Side-chain replacements in a minibinder against an Actinomycetes carrier domain

The target is a carrier domain-containing protein from Actinomycetes, possibly a single domain of it.

Target sequence: MTSVEDLCTLISGQITWGRGQSPQQLTPDTMLLEMGLLDSLAIMQIVTALNSQAGIVLPDTEIVAANFRSPAALWKLIESLPAGATQ

Starting binder sequence: SRREALLRLNEEVVEKHESVKEAYRDAMEALAGISEEAREEVKRAWKEFNVVMLEVFREIMRLLQQ

Predicted structure:
Amino acid sequence: MTSVEDLCTLISGQITWGRGQSPQQLTPDTMLLEMGLLDSLAIMQIVTALNSQAGIVLPDTEIVAANFRSPAALWKLIESLPAGATQ
Amino acid sequence: SRREALLRLNEEVVEKHESVKEAYRDAMEALAGISEEAREEVKRAWKEFNVVMLEVFREIMRLLQQ
Repeated sequence: MTSVEDLCTLISGQITWGRGQSPQQLTPDTMLLEMGLLDSLAIMQIVTALNSQAGIVLPDTEIVAANFRSPAALWKLIESLPAGATQ
Repeated sequence: SRREALLRLNEEVVEKHESVKEAYRDAMEALAGISEEAREEVKRAWKEFNVVMLEVFREIMRLLQQ
């Protein structure tokens, strides 16, 4: 995980896209919650994918809706993590 | 074991979450073109449900890590 674009790809993979829709490329500014693209289950799937696919462990206290409002918001959280929070 | 019980609990919570999500989608579709006020109330309840469910999933994850 080296860029916000990599994060966009990971997030897109956790979204249940509508019937007949193919996964869309997200931008860092896509308003994921406001657009109804994420729910609580999708958020936890993103948390799990960050751990399993990128070795990133989000602090439990940071797993809140505000940090998932857009890929940019989540990326800022990831950038703020101490180096020991990544595996 | 405790871990197996937590994993089974998580599975059950996921199933209930998906059932509520289906009900939400059905309600939003049924109210389309009928009542904007009722649709907003359903959206608000859905958002509140997701706040609670995120807390539940976080707690299960925390317990699995012990």

Nothing here has been measured: all structures and all effects on binding are a model's predictions.

The first step, M61Q in the binder's second helix, is likely a setback for binding. The methionine rests against target M44 and I63, whereas the glutamine variant cannot be placed reliably. A polar amide probably suits this hydrophobic patch poorly, and the starting design remains the incumbent.

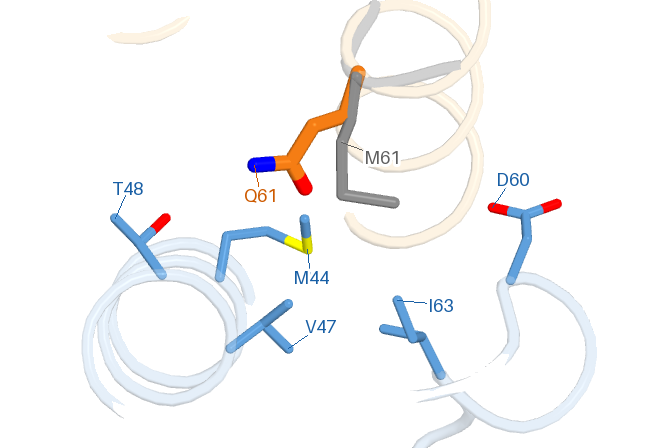
M61Q beside target M44, V47, D60 and I63, with the old side chain in gray, the new one in orange and target residues in blue. In every panel, a dashed line is a polar contact in that particular model; the text follows the consensus of the predictions, so the two can differ.

Relative to the incumbent, H17D in the first helix weakens the predicted interaction. The histidine lies against target D39 and L41 and hydrogen-bonds to target S40. The variant's pose is uncertain, but aspartate would remove the ring and bring a negative charge near target D39. H17 stays.

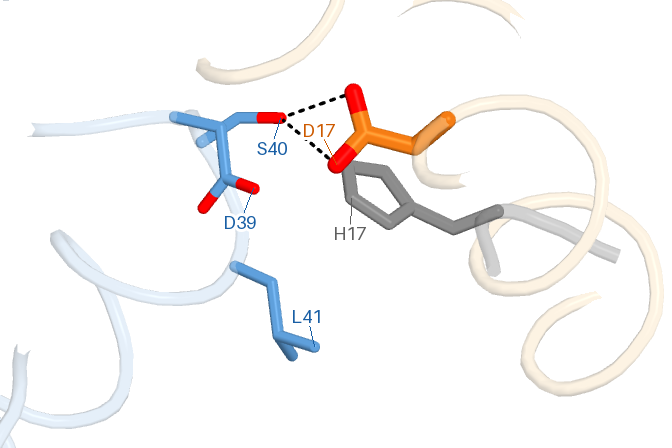
H17D with target D39, S40 and L41.

In the computational screen, L54G in the second helix is predicted to weaken binding greatly. The leucine meets target I43, M44, I63 and V64, and no dependable pose emerges without it. Glycine has no side chain to cover this nonpolar surface and may also loosen the helix, so the replacement is dropped.

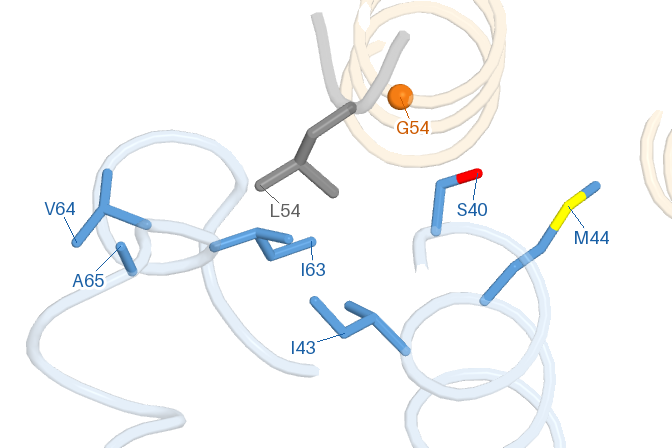
L54G among target I43, M44, I63 and V64.

Introduced into the first helix, E18R is expected to be a large improvement for binding. The glutamate leans on target L41 but sits close to the like-charged target D39. Arginine only grazes target L41 and Q45, so the gain probably reflects relief of repulsion more than new packing. The E18R variant becomes the incumbent.

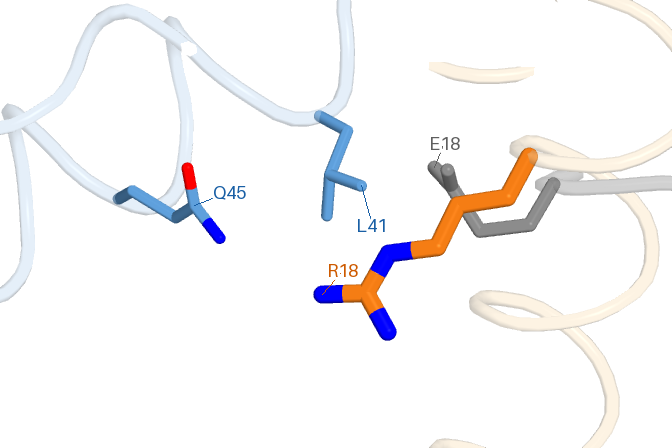
E18R with target L41 and Q45.

K21R in the first helix, paired with M53L in the second, is likely a setback. R21 keeps the lysine's salt bridge to target D39, gives up its packing there and adds a hydrogen bond to target T16. Either residue at binder position 53 only brushes target S40. Elsewhere, binder R25 gains a hydrogen bond to the target T16 backbone, while binder M61 loses contact with target M44. The lost packing may outweigh the new bonds, but neither replacement can be blamed alone, and both are discarded.

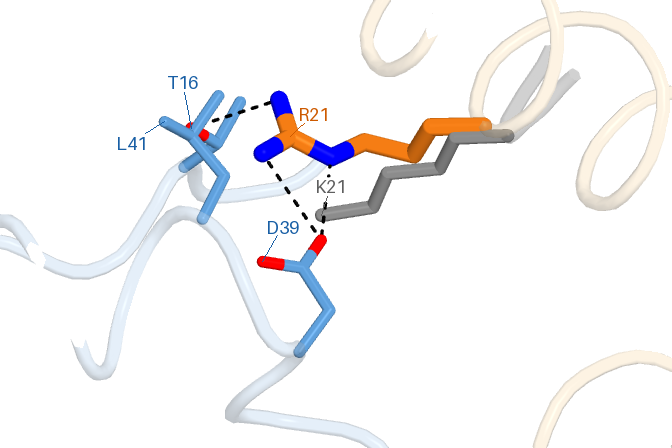
K21R with target T16, D39 and L41.

Compared with the incumbent, N50T in the second helix makes the modelled interaction much weaker. The asparagine fits against target D39 and S40 and hydrogen-bonds to both the side chain and the backbone of that serine. Threonine is left with only a bond from its own backbone to the serine, which suggests that the amide's reach and geometry matter. N50 is retained.

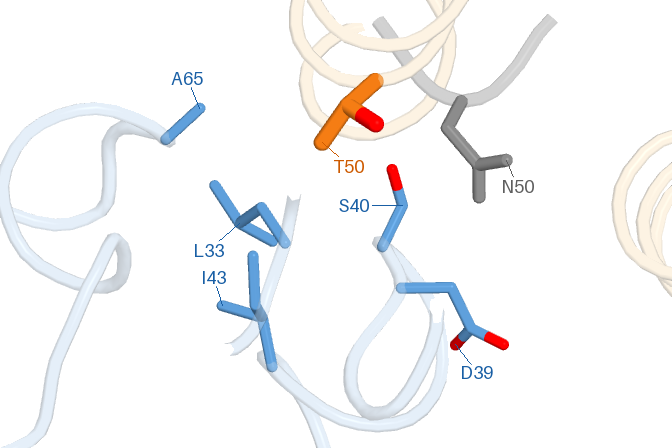
N50T near target D39, S40 and I43.

H17D, now tried in the design carrying R18, is predicted to weaken binding sharply. The histidine's contacts with target D39, S40 and L41 again give way to an uncertain pose. An acid near target D39 appears unwelcome even with arginine next door, and the incumbent stands.

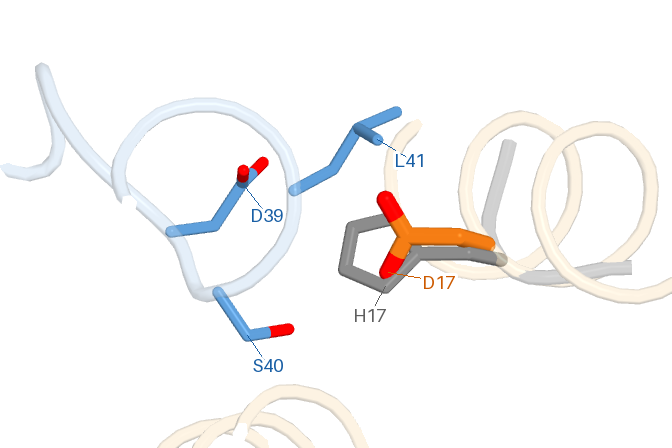
H17D laid onto the earlier design's pose, with target D39, S40 and L41.

Introduced together into the first helix, V14A and R25E are a predicted improvement for binding. Alanine keeps the valine's contact with target L41, and binder R18 now settles against that leucine too. R25 only skims target T16, and E25 has no lasting target contact. The smaller residue may make room around the leucine, or the charge reversal may help, but this step cannot separate the two. Both are carried forward.

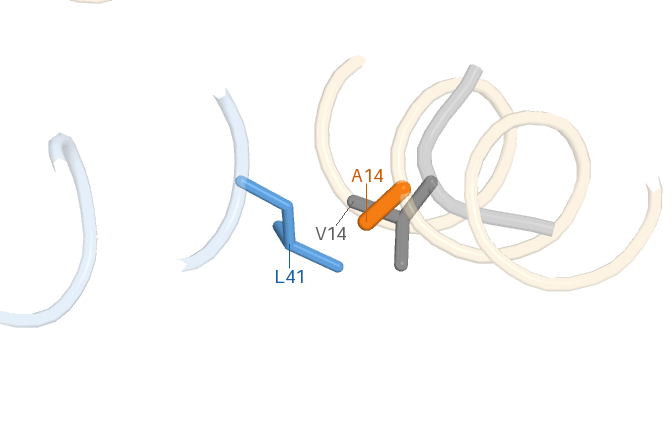
V14A with target L41.

M61Y is likely an improvement for binding. Tyrosine preserves the methionine's contacts with target M44 and I63, extends to target V47 and D60, and hydrogen-bonds to the target L58 backbone. Nearby, binder R62 comes to rest on target D60, binder R58 loses its salt bridge and hydrogen bond to that aspartate, and binder L54 parts from target M44. A broad ring with a polar tip seems to repay these losses, offering nonpolar surface that glutamine lacks. Y61 joins the incumbent.

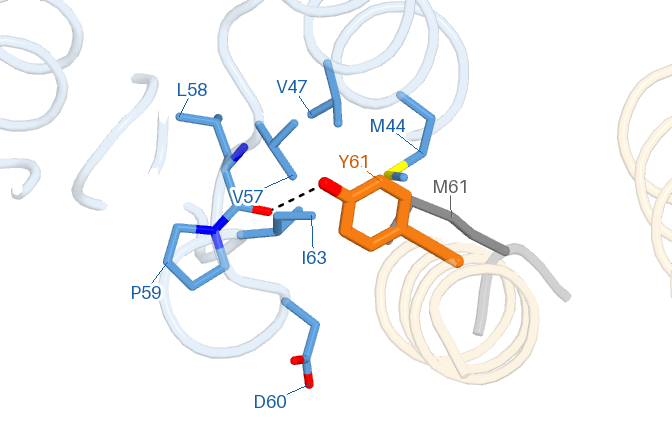
M61Y with target M44, V47, L58, D60 and I63.

Relative to this incumbent, E40A in the second helix makes the predicted interaction neither stronger nor weaker. Neither side chain keeps up any contact with the target, which probably explains the indifference. The replacement is not adopted.

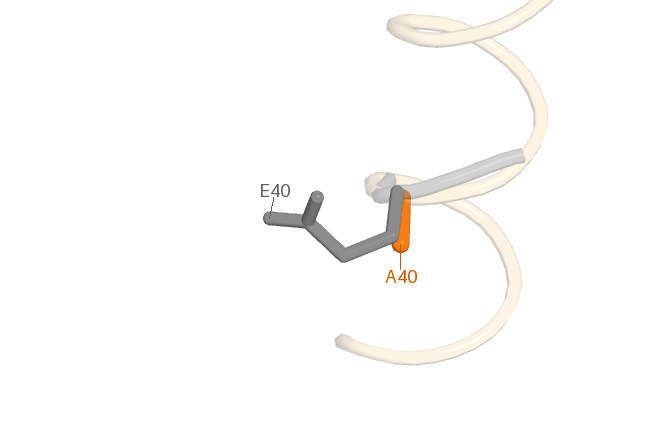
E40A, with no target residue near enough to draw.

Q65M, near the end of the second helix, is computed to leave binding about unchanged. Glutamine makes glancing contact with target V57, L58 and D60, and methionine only with V57, while binder A14 slips off target L41. The position seems too peripheral for a nonpolar side chain to pay, and Q65 stays.

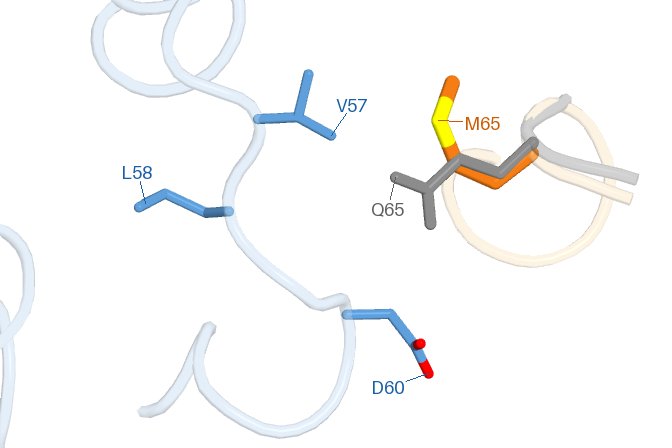
Q65M with target V57, L58 and D60.

Placed in the first helix, D26W is expected to be neutral for binding. The aspartate forms a salt bridge with target R19, while tryptophan finds no stable partner on the target. The bridge apparently contributes little, as is common for exposed ion pairs. The incumbent keeps D26.

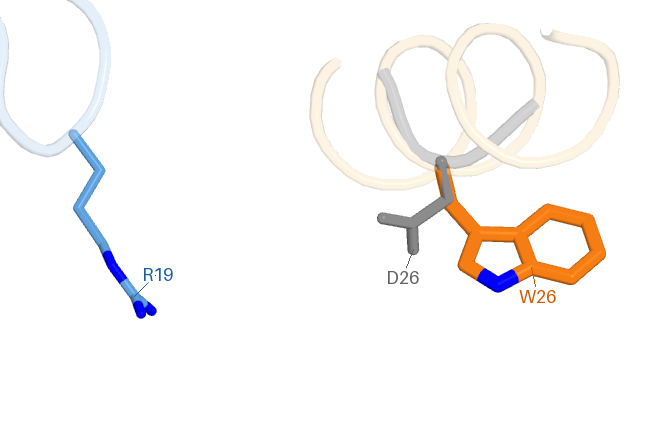
D26W with target R19.

K21Q in the first helix, combined with F57V in the second, is likely a major setback. Glutamine gives up the salt bridge to target D39 and scarcely reaches target M35 and G36. Where phenylalanine covers target S40, L41 and M44, valine meets target S40 and I43. The binder shifts: its N10 takes up hydrogen bonds to target S40, its H17 loses its own bond there, and both H17 and R18 leave target L41. Lost charge, lost bulk or both could be responsible, and neither replacement is kept.

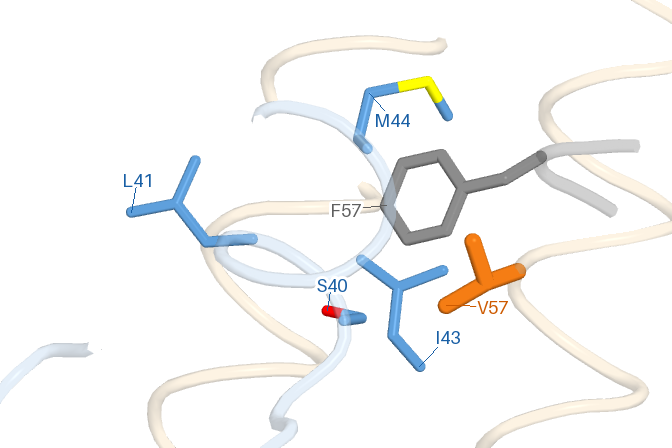
F57V with target S40, L41, I43 and M44.

Against the incumbent, Q65N leaves the modelled interaction about as strong as before. The shorter asparagine loses the glutamine's faint contacts with target V57, L58 and D60, again suggesting that they matter little. The incumbent is unchanged.

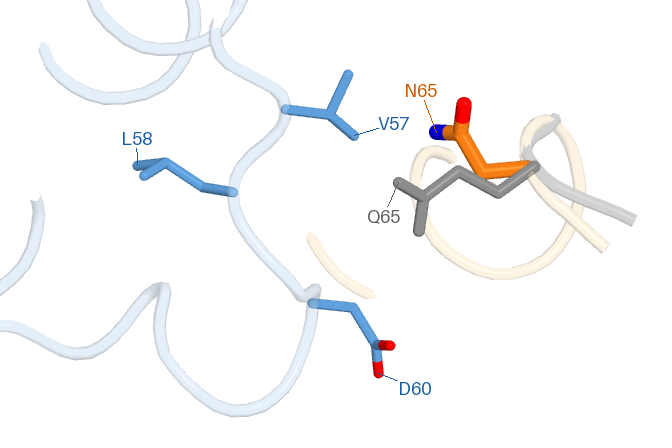
Q65N with target V57, L58 and D60.

In the screen, F57S is predicted to weaken binding severely. Of the ring's contacts with target S40, L41 and M44, serine keeps only M44. Binder L54 trades target V64 for M44, and binder A14 loses target L41. A small polar residue probably cannot fill the space the ring occupies, so F57 stays.

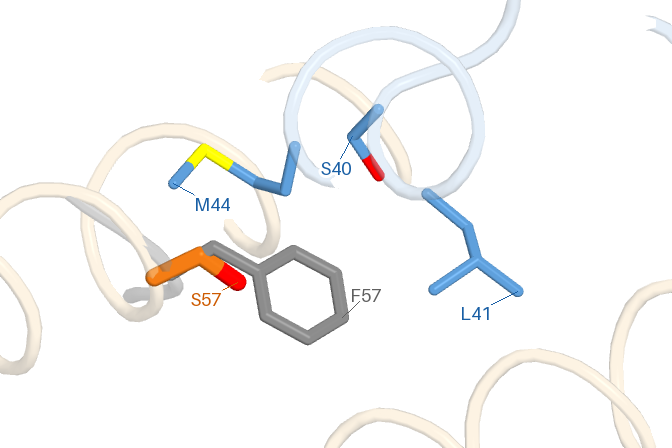
F57S with target S40, L41 and M44.

Introduced at the same position, F57Q is a predicted setback for binding, though a milder one. Glutamine still lies against target S40 and M44 and adds a hydrogen bond to the serine, while binder K21 gains one to the target T16 backbone. However, both binder positions 57 and 14 lose target L41. Glutamine's length may recover some packing, but the new bonds do not appear to make up for the ring, and the replacement is set aside.

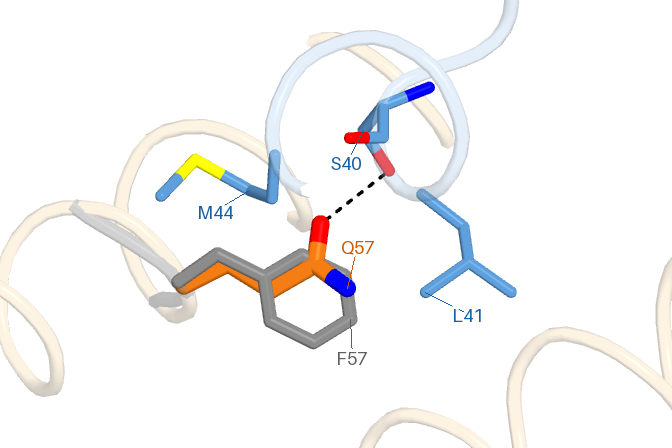
F57Q with target S40, L41 and M44.

H17Y together with M53F is likely a large setback. Tyrosine keeps the histidine's contacts with target D39 and L41 and also presses on target S40, bonding to its backbone instead of its side chain. F53, like the methionine, hardly meets that serine. Binder W46 and N50 both lose their packing against target D39, and N50 also loses it against target S40 despite gaining a hydrogen bond from its own backbone. Added bulk may disturb this closely fitted polar cluster, though the two effects are not separated. Both replacements are dropped.

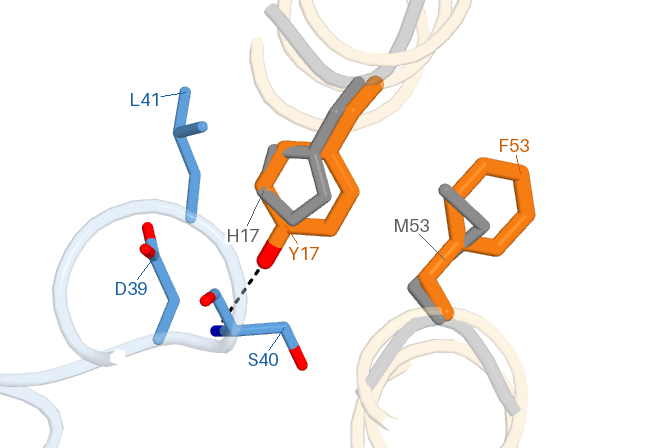
H17Y and M53F with target D39, S40 and L41.

The best design overall carries V14A, E18R, R25E and M61Y. It is predicted to bind far better than the start, and its interface is modelled with confidence.

Final binder sequence: SRREALLRLNEEVAEKHRSVKEAYEDAMEALAGISEEAREEVKRAWKEFNVVMLEVFREIYRLLQQ

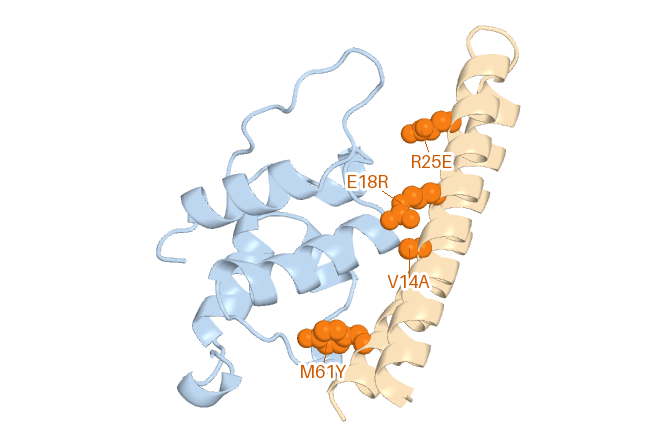
The whole final complex, with the target in pale blue, the binder in pale orange and the side chains that differ from the start as orange spheres.

The predictions favor a binder that surrounds target D39 and S40 with well-fitted polar groups: histidine at binder position 17, asparagine at 50, and arginine rather than glutamate at 18. Binder K21 and W46 also meet target D39 in the best design, although neither is tested alone. Beside target L41, alanine suffices at binder position 14, at least in company with E25.

Across the target's nonpolar surface of L41, I43, M44, V47, I63 and V64, the predictions favor leucine at binder position 54, phenylalanine at 57 and tyrosine at 61, which also reaches the target backbone. Binder positions 26, 40 and 65 tolerate the replacements tried without benefiting. The changes to avoid, on these predictions, are acids near target D39, threonine in place of binder N50, larger rings at binder positions 17 and 53 together, and small or amide side chains where the second helix covers the hydrophobic patch.